The target is a winged helix-turn-helix transcriptional regulator from an unclassified Streptomyces, possibly just one domain of it. The site is a largely helical surface with adjoining loops, and the binder is a 119-residue nanobody, numbered sequentially along its chain. All structures and binding effects here are computed, and only experiments could confirm them.

Target sequence: MASRRGQETNVCGVTAAISVIDGKWKTSLLWLLESGPQRPGELRRRLPGISEKVLTQALREMTEDDLVHREAHDVLPPKTVYSLTDAGRELSALLGPLSDWGHRRLDRLAEARTAS

Starting nanobody: QVQLVESGGGLVQAGGSLRLSCAASGYDDDIYFMGWYRQAPGKERELVAGIFLDGDTTYYADSVKGRFTISRDNAKNTVYLQMNSLKPEDTAVYYCAASGGPDYWRRYWGQGTQVTVSS

Computed backbone of the complex, before any changes:
């Protein structure tokens, strides 16, 4: 899988922030994990349409970028739980106003389409 | 509009119990998560217990496992937090939270209820 994580081409803070939430699913994962630690199966169930492979890769990348923390419990059966780091929680909070802006744009585009 | 009404807080001696309740109204069928956060003076708000309504999956902070139990009444879209073996460290304002409604990614908060545990 090709990724831009760890590249030294990030000369803008916004570009650096966007690079860690690339792809379809990472912003949704941040949002779900605001509601507490979750196992991969729980996350998959709550993100309809995501494959196990895509979920596993997204979580791996987010762990590498210090947005989520992966904890493997040494119990039977083995249990892996993901939670937000402090950095992940901070980034998730910053995405709220951005989401509002995006929803207003989507509403405007929908209005233009029905008016034509 | 989703509204959250909390009740059950108060003053209790260490080792005692309280039961918090939180009723959600408005867009009840669209709520997929309800939970309890707490915030002590000078501290960050922390998730204490939560329940996902898609299968009653529950989560507890380590500091409350074995002492607190979250449960729900699906007919009323109400969640309860049974708090047993309370410690002075549990003193905080407890907030009910819910996620969902017509905007799937929205989170709603109650006004908070004070829980004070005296030693």
């Amino acid at each position: 899988m090709a990724s831009r994580r760890g590249q030294e081409t990030n000369v803008c803070g916004v570009t650096a922030a966007i690079s860690v939430i690339d792809g379809k699913w990472k912003t949704s994962l941040l949002w779900l994990l605001e509601s507490g630690p979750q196992r991969p199966g729980e996350l998959r169930r709550r993100l309809p349409g995501i494959s196990e492979k895509v979920l596993t890769q997204a979580l791996r990348e987010m762990t590498e970028d210090d947005l989520v923390h992966r904890e493997a419990h040494d119990v039977l059966p083995p249990k892996t739980v993901y939670s937000l780091t402090d950095a992940g929680r901070e980034l998730s909070a910053l995405l709220g106003p951005l989401s509002d802006w995006g929803h207003r744009r989507l509403d405007r585009l929908a209005e233009a389409r029905t008016a034509s | 509009q989703v509204q959250l009404v909390e009740s059950g807080g108060g003053l209790v001696q260490a080792g005692g119990s309280l039961r918090l309740s939180c009723a959600a109204s408005g867009y009840d069928d669209d709520i997929y998560f309800m939970g309890w956060y707490r915030q002590a003076p000078g501290k960050e708000r922390e998730l204490v217990a939560g329940i996902f309504l898609d299968g009653d999956t529950t989560y507890y902070a380590d500091s409350v496992k074995g002492r607190f139990t979250i449960s729900r009444d699906n007919a009323k879209n109400t969640v309860y937090l049974q708090m047993n073996s309370l410690k002075p460290e549990d003193t905080a304002v407890y907030y009910c939270a819910a996620s969902g409604g017509p905007d799937y990614w929205r989170r709603y908060w109650g006004q908070g209820t004070q829980v004070t545990v005296s030693s």

At the start, the nanobody's CDR1 loop lies against target Leu32 and Ser35, CDR2 reaches target Arg45 and Arg46, and CDR3 meets target Trp31 and Glu34. Each mutant is built on the best design so far, called the current lead, and compared with it.

## Mutant 1

What happens when the binder's CDR2 takes the mutations F52Y and Y59N?

Result: This mutant is expected to be a much weaker binder. In the current lead, Phe52 rests against target Ser35, Gln38 and Arg46, while Tyr59 lies on target Pro37 and Gln38 and hydrogen-bonds to target Glu42. The mutant cannot be placed reliably, so its contacts are unknown and neither mutation can be singled out.

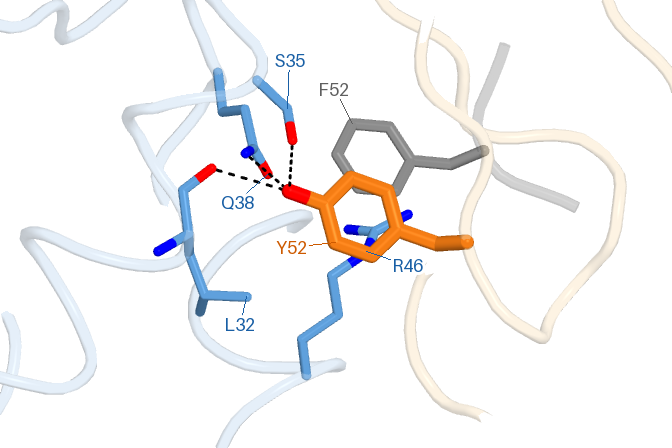
F52Y near target Leu32, Ser35, Gln38 and Arg46, with the old side chain gray, the new one orange and target residues blue. Dashes in these pictures mark polar contacts in a single prediction; some don't hold up in repeat predictions, and the text doesn't count them.

## Mutant 2

How do larger rings fare, with F33W in CDR1 and D54F in CDR2?

Result: The calculation strongly disfavors them. Binder Phe33 originally touches target Ser35, and binder Asp54 forms salt bridges with target Arg45 and Arg46. Phenylalanine cannot pair with those charges, and tryptophan may crowd position 33, but no dependable model of the complex emerges to check either idea.

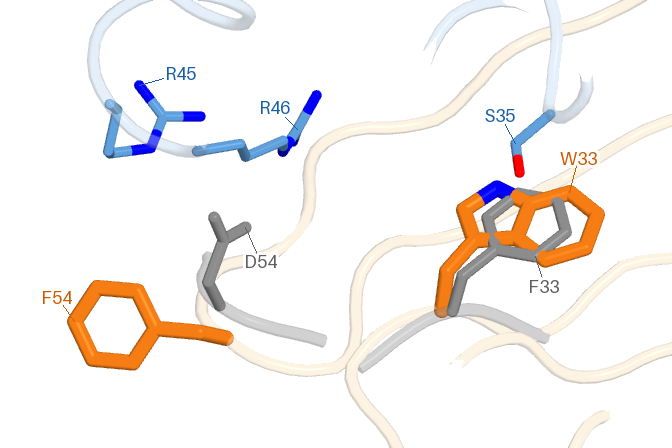
D54F and F33W, laid onto the earlier pose, with target Ser35, Arg45 and Arg46.

## Mutant 3

What about F33H in CDR1 with S99K in CDR3?

Result: The mutant is predicted to bind more tightly and becomes the current lead. Binder His33 keeps the old contact with target Ser35. Binder Ser99 had no lasting partner, whereas Lys99 lies along target Trp31, forms a salt bridge with target Glu34, and hydrogen-bonds to the target's Ser35 and Trp31 backbone. Lysine's greasy stem and charged tip plausibly suit this ring beside an acid, though His33 may contribute too.

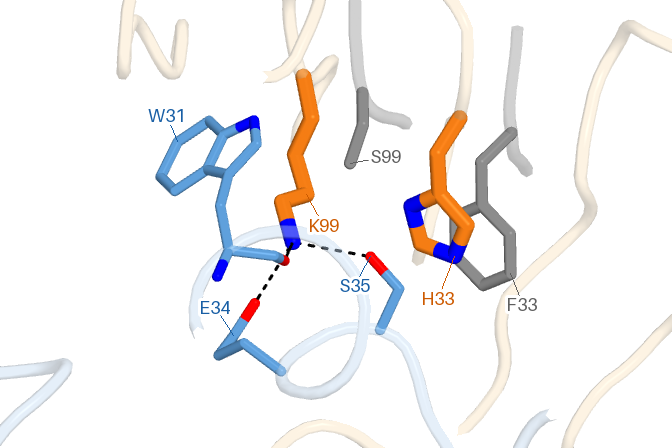
S99K and F33H with target Trp31, Glu34 and Ser35.

## Mutant 4

Do the chemically modest swaps D54E, T57N and K99R matter?

Result: Together they are predicted to be deleterious, and the binder shifts on the target. Its Glu54 only grazes target Arg46, giving up Asp54's salt bridges. Its Arg99 keeps lysine's polar contacts but no longer lies on target Trp31. A new hydrogen bond from binder Asn57 to target Glu42 apparently does not compensate.

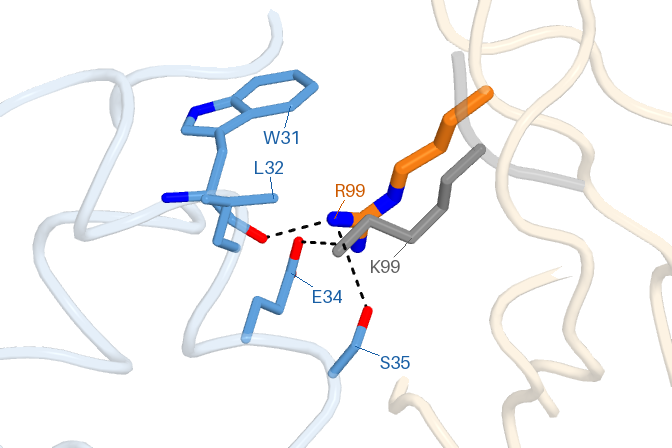
K99R with target Trp31, Leu32, Glu34 and Ser35.

## Mutant 5

What does Y104S alone do in CDR3?

Result: This mutant is expected to be a stronger binder and takes over as the current lead. Binder residue 104 hydrogen-bonds to target His103 through its backbone both before and after, so the contacts do not explain the gain. The tyrosine ring is evidently dispensable in the model.

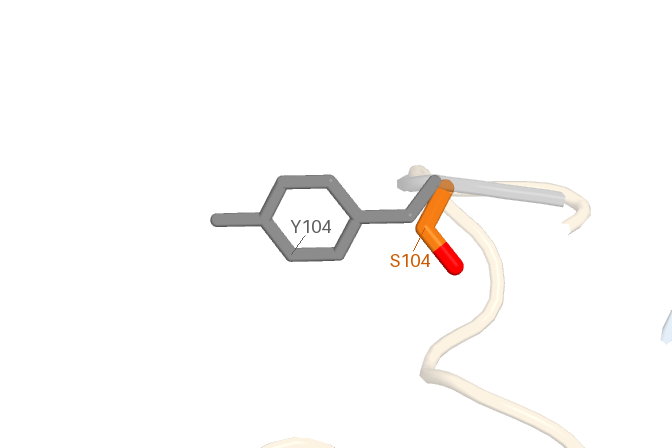
Y104S, with no target residue close enough to be drawn.

## Mutant 6

How does the binder respond to D54Y in CDR2 and P102V in CDR3?

Result: Much weaker binding is predicted. Binder Tyr54 finds no stable partner in place of the salt bridges. Binder Pro102 had nestled against target Ser28, Leu32 and Leu47, with a backbone hydrogen bond to that serine, but Val102 keeps only the leucine at target position 32. Proline's rigid ring may help shape the loop for this surface.

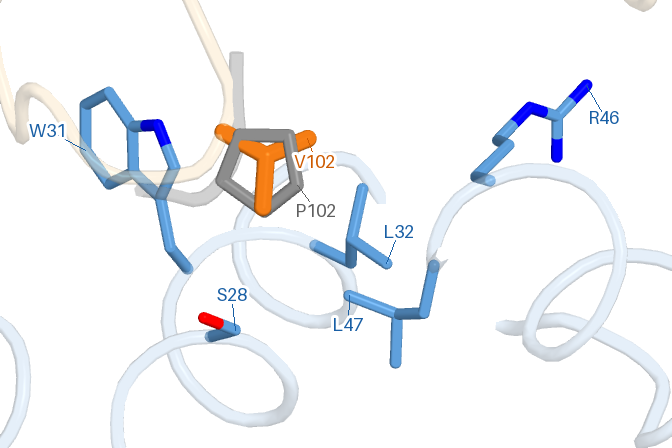
P102V with target Ser28, Trp31, Leu32, Arg46 and Leu47.

## Mutant 7

And if the mutations are D54N, P102L and R107F?

Result: The combination is strongly disfavored by the calculation. Binder Asn54 lacks the charge to pair with the target's arginines. Binder Leu102 reaches target Leu32 and Leu47 but loses target Ser28. Binder Phe107 still touches target Trp31, without Arg107's salt bridge to target Glu34. Any of these losses could contribute.

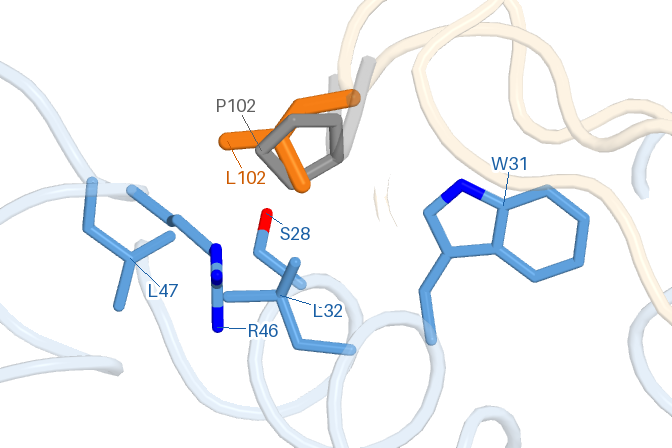
P102L with target Ser28, Trp31, Leu32, Arg46 and Leu47.

## Mutant 8

What follows from shrinking CDR2's aromatics with F52S and Y59V?

Result: The mutant is predicted to bind far more weakly. Binder Ser52 merely brushes target Arg46, where Phe52 also covered target Ser35 and Gln38. Binder Val59 keeps target Gly36 but lets go of target Pro37. The small side chains probably cover too little surface.

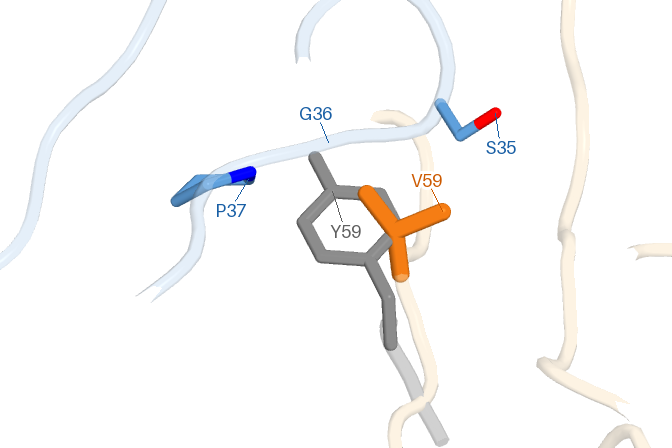
Y59V with target Ser35, Gly36 and Pro37.

## Mutant 9

Where does the combination of F52H, K99L and R106E lead?

Result: A weaker binder is expected. Its His52 hydrogen-bonds to target Ser35 but leaves target Gln38. Its Leu99 sits against target Trp31, Glu34 and Ser35, yet cannot supply lysine's salt bridge or side-chain hydrogen bonds. Its Glu106 hardly reaches target His103, on which Arg106 rested. The lost positive charges are one plausible cause.

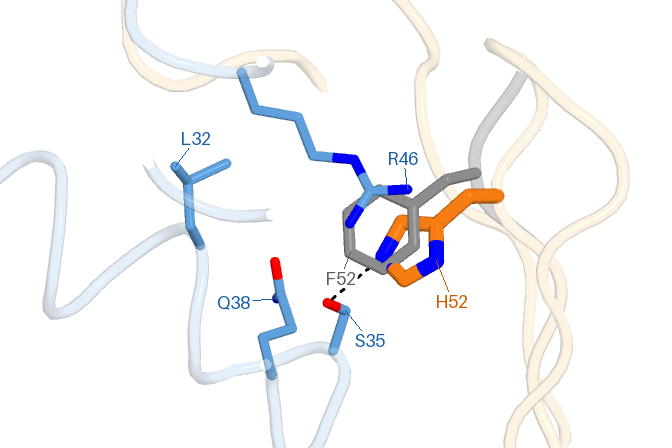
F52H with target Leu32, Ser35, Gln38 and Arg46.

## Mutant 10

What is the effect of adding a small side chain to CDR3 with G100S?

Result: It is predicted to be neutral, and the current lead stays. Binder Ser100 makes the same backbone hydrogen bond to target Trp31 as glycine did. Elsewhere, binder Arg106 gains a hydrogen bond to target His103 while binder Pro102 loses its bond to target Ser28, changes that may offset each other.

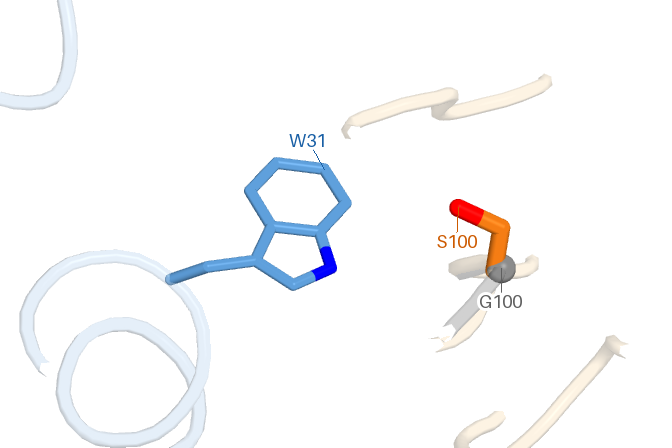
G100S with target Trp31.

## Mutant 11

How about removing a side chain from CDR2 with T57G?

Result: The calculation shows no real preference, so Thr57 is kept. This binder residue only skims target Glu42 and Arg46, and glycine makes no lasting contact. There seems to be little to lose here in this pose.

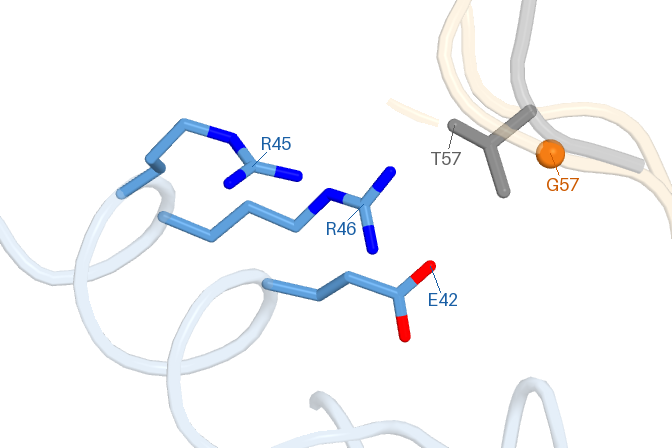
T57G with target Glu42, Arg45 and Arg46.

## Mutant 12

What happens with I31D in CDR1 plus F52L and D54S in CDR2?

Result: The trio is predicted to be beneficial, giving a new current lead with a shifted pose. Binder Ser54 gives up the salt bridges to target Arg45 and Arg46. However, binder Asp31 touches target Trp31, where isoleucine had no steady partner, and binder Leu52 trades target Gln38 and Arg46 for the same tryptophan. Binder His33 also settles on it and hydrogen-bonds to its backbone.

Gathering around this large ring may outweigh the lost charge pairs, though no one mutation can take the credit.

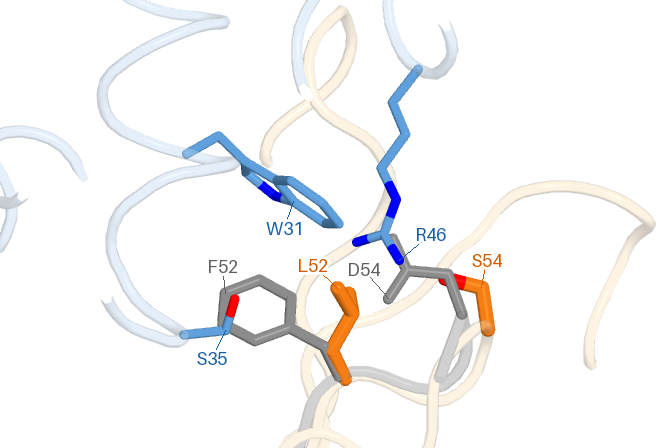
F52L and D54S with target Trp31, Ser35 and Arg46, the old binder laid onto the new pose.

## Mutant 13

How do D31N in CDR1 and W105L in CDR3 compare with the current lead?

Result: They are predicted to be highly deleterious. Binder Asn31 loses Asp31's contact with target Trp31. Binder Leu105 still touches that ring, but no longer reaches target Leu95 or hydrogen-bonds to the backbone of target Thr27. Leucine has neither tryptophan's breadth nor its ring NH, which may account for part of the drop.

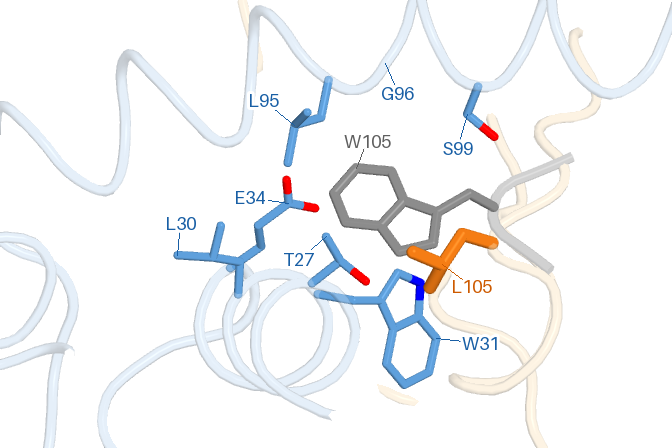
W105L with target Thr27, Leu30, Trp31, Glu34, Leu95, Gly96 and Ser99.

## Mutant 14

What do the aromatic replacements L52Y and R107W bring?

Result: This mutant is expected to be a far weaker binder. Its Tyr52 touches target Trp31 and Ser35, just as leucine did. In the current lead, binder Arg107 now lies on target Gly96 and pairs with target Asp100. Tryptophan keeps the packing but loses the salt bridge, the clearest candidate for the decline.

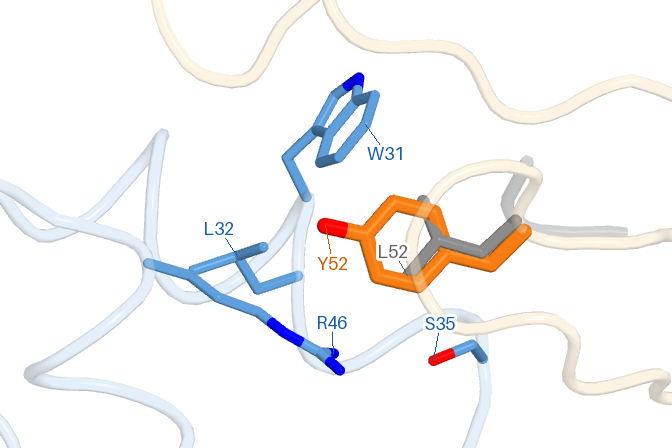
L52Y with target Trp31, Leu32, Ser35 and Arg46.

## Mutant 15

And rings within CDR3, through K99F and P102Y?

Result: The calculation disfavors this pair by a wide margin. Binder Phe99 loses the salt bridge to target Glu34 and scarcely meets target Trp31. Binder Tyr102 reaches target Pro48 but stops packing against target Ser28, and binder Gly100 loses its hydrogen bond to target Trp31. Bulky rings may disturb the loop's fit.

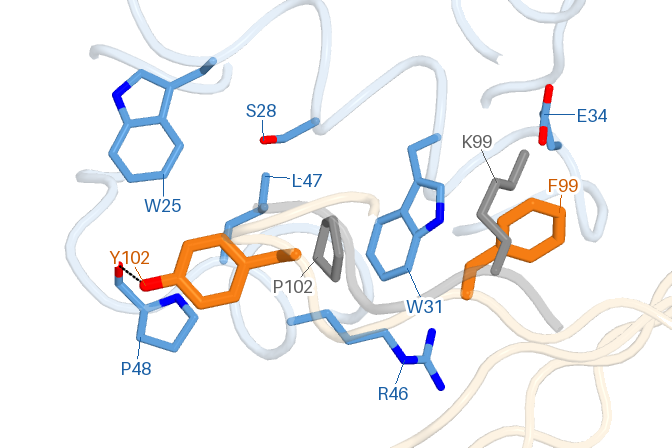
P102Y and K99F with target residues including Ser28, Trp31, Glu34, Leu47 and Pro48.

## Mutant 16

What comes of H33W in CDR1 with G100T in CDR3?

Result: The mutant is predicted to bind much more weakly, and its pose moves. Binder Thr100 keeps the backbone hydrogen bond to target Trp31. Binder Trp33 holds on to target Ser35 but loses His33's contacts with target Trp31 and Glu34, and binder Asp31 and Leu52 also leave the target's tryptophan. Extra bulk may push this cluster away.

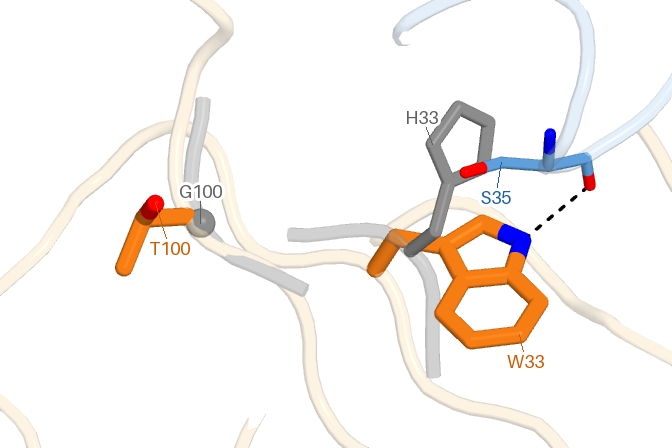
H33W and G100T with target Ser35, the old binder laid onto the new pose.

## Mutant 17

How does CDR2 respond to S54F and Y59N?

Result: Weaker binding is expected. Binder Phe54, like serine, only grazes target Arg46. Binder Tyr59 had covered target Glu34 and Ser35, whereas Asn59 makes no stable contact. That missing ring is the likelier cause, and a new salt bridge from binder Asp31 to target Arg46 does not appear to make up for it.

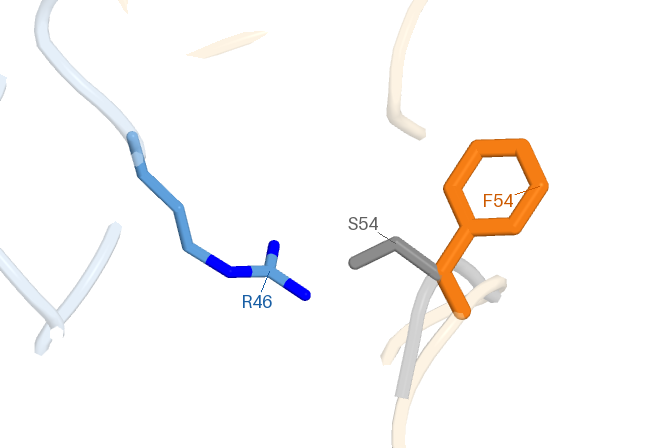
S54F with target Arg46.

## Mutant 18

What does G55N do on its own in CDR2?

Result: The mutation is predicted to be neutral and is not carried forward. Binder Gly55 hardly meets target Arg46, and asparagine finds no steady partner. Binder Asp31 again pairs with that arginine, with no clear computed benefit.

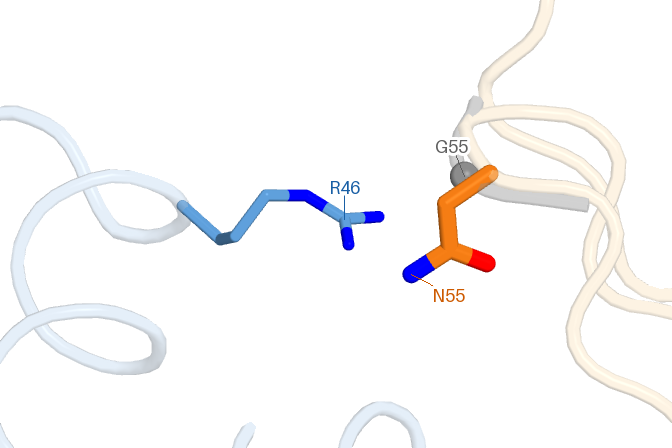
G55N with target Arg46.

## The best design and what the target favors

The best design overall is mutant 12, which carries I31D, F33H, F52L, D54S, S99K and Y104S. It is predicted to bind much more tightly than the starting nanobody, and its interface is modelled with confidence.

Final nanobody: QVQLVESGGGLVQAGGSLRLSCAASGYDDDDYHMGWYRQAPGKERELVAGILLSGDTTYYADSVKGRFTISRDNAKNTVYLQMNSLKPEDTAVYYCAAKGGPDSWRRYWGQGTQVTVSS

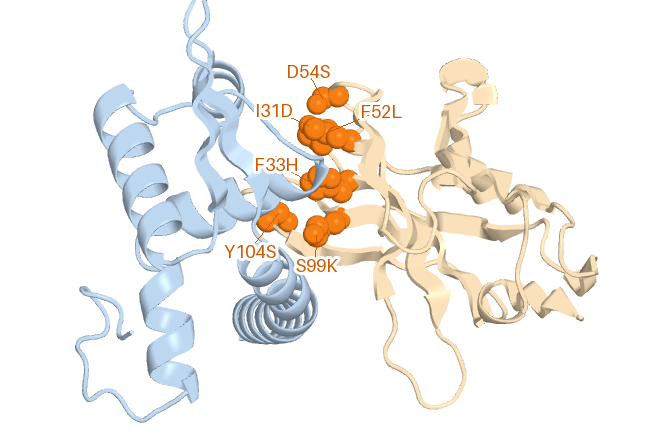
The whole final complex, with the target pale blue, the binder pale orange and side chains that differ from the start as orange spheres.

The predictions favor surrounding target Trp31, here with binder Asp31, His33, Leu52, Lys99, Pro102 and Trp105. In the binder, they favor a modest ring at 33, a medium hydrophobic side chain at 52, and tyrosine at 59 to cover target Glu34 and Ser35. Proline at binder position 102 fits against target Ser28 and Leu47, while tryptophan at 105 spans target Thr27 and Leu95. Positive side chains meet the target's acids: binder Lys99 pairs with Glu34, binder Arg106 with Asp107, and binder Arg107 with Asp100.

Serine is favored over tyrosine at binder position 104, and the small changes tried at 55, 57 and 100 are neutral by themselves. Salt bridges from binder position 54 seem useful in the early pose but dispensable in the final one. The calculations argue against tryptophan at binder position 33, tyrosine at 52, and replacing binder Tyr59, Lys99, Pro102, Trp105 or Arg107, although each of these warnings rests on mutants with several mutations at once.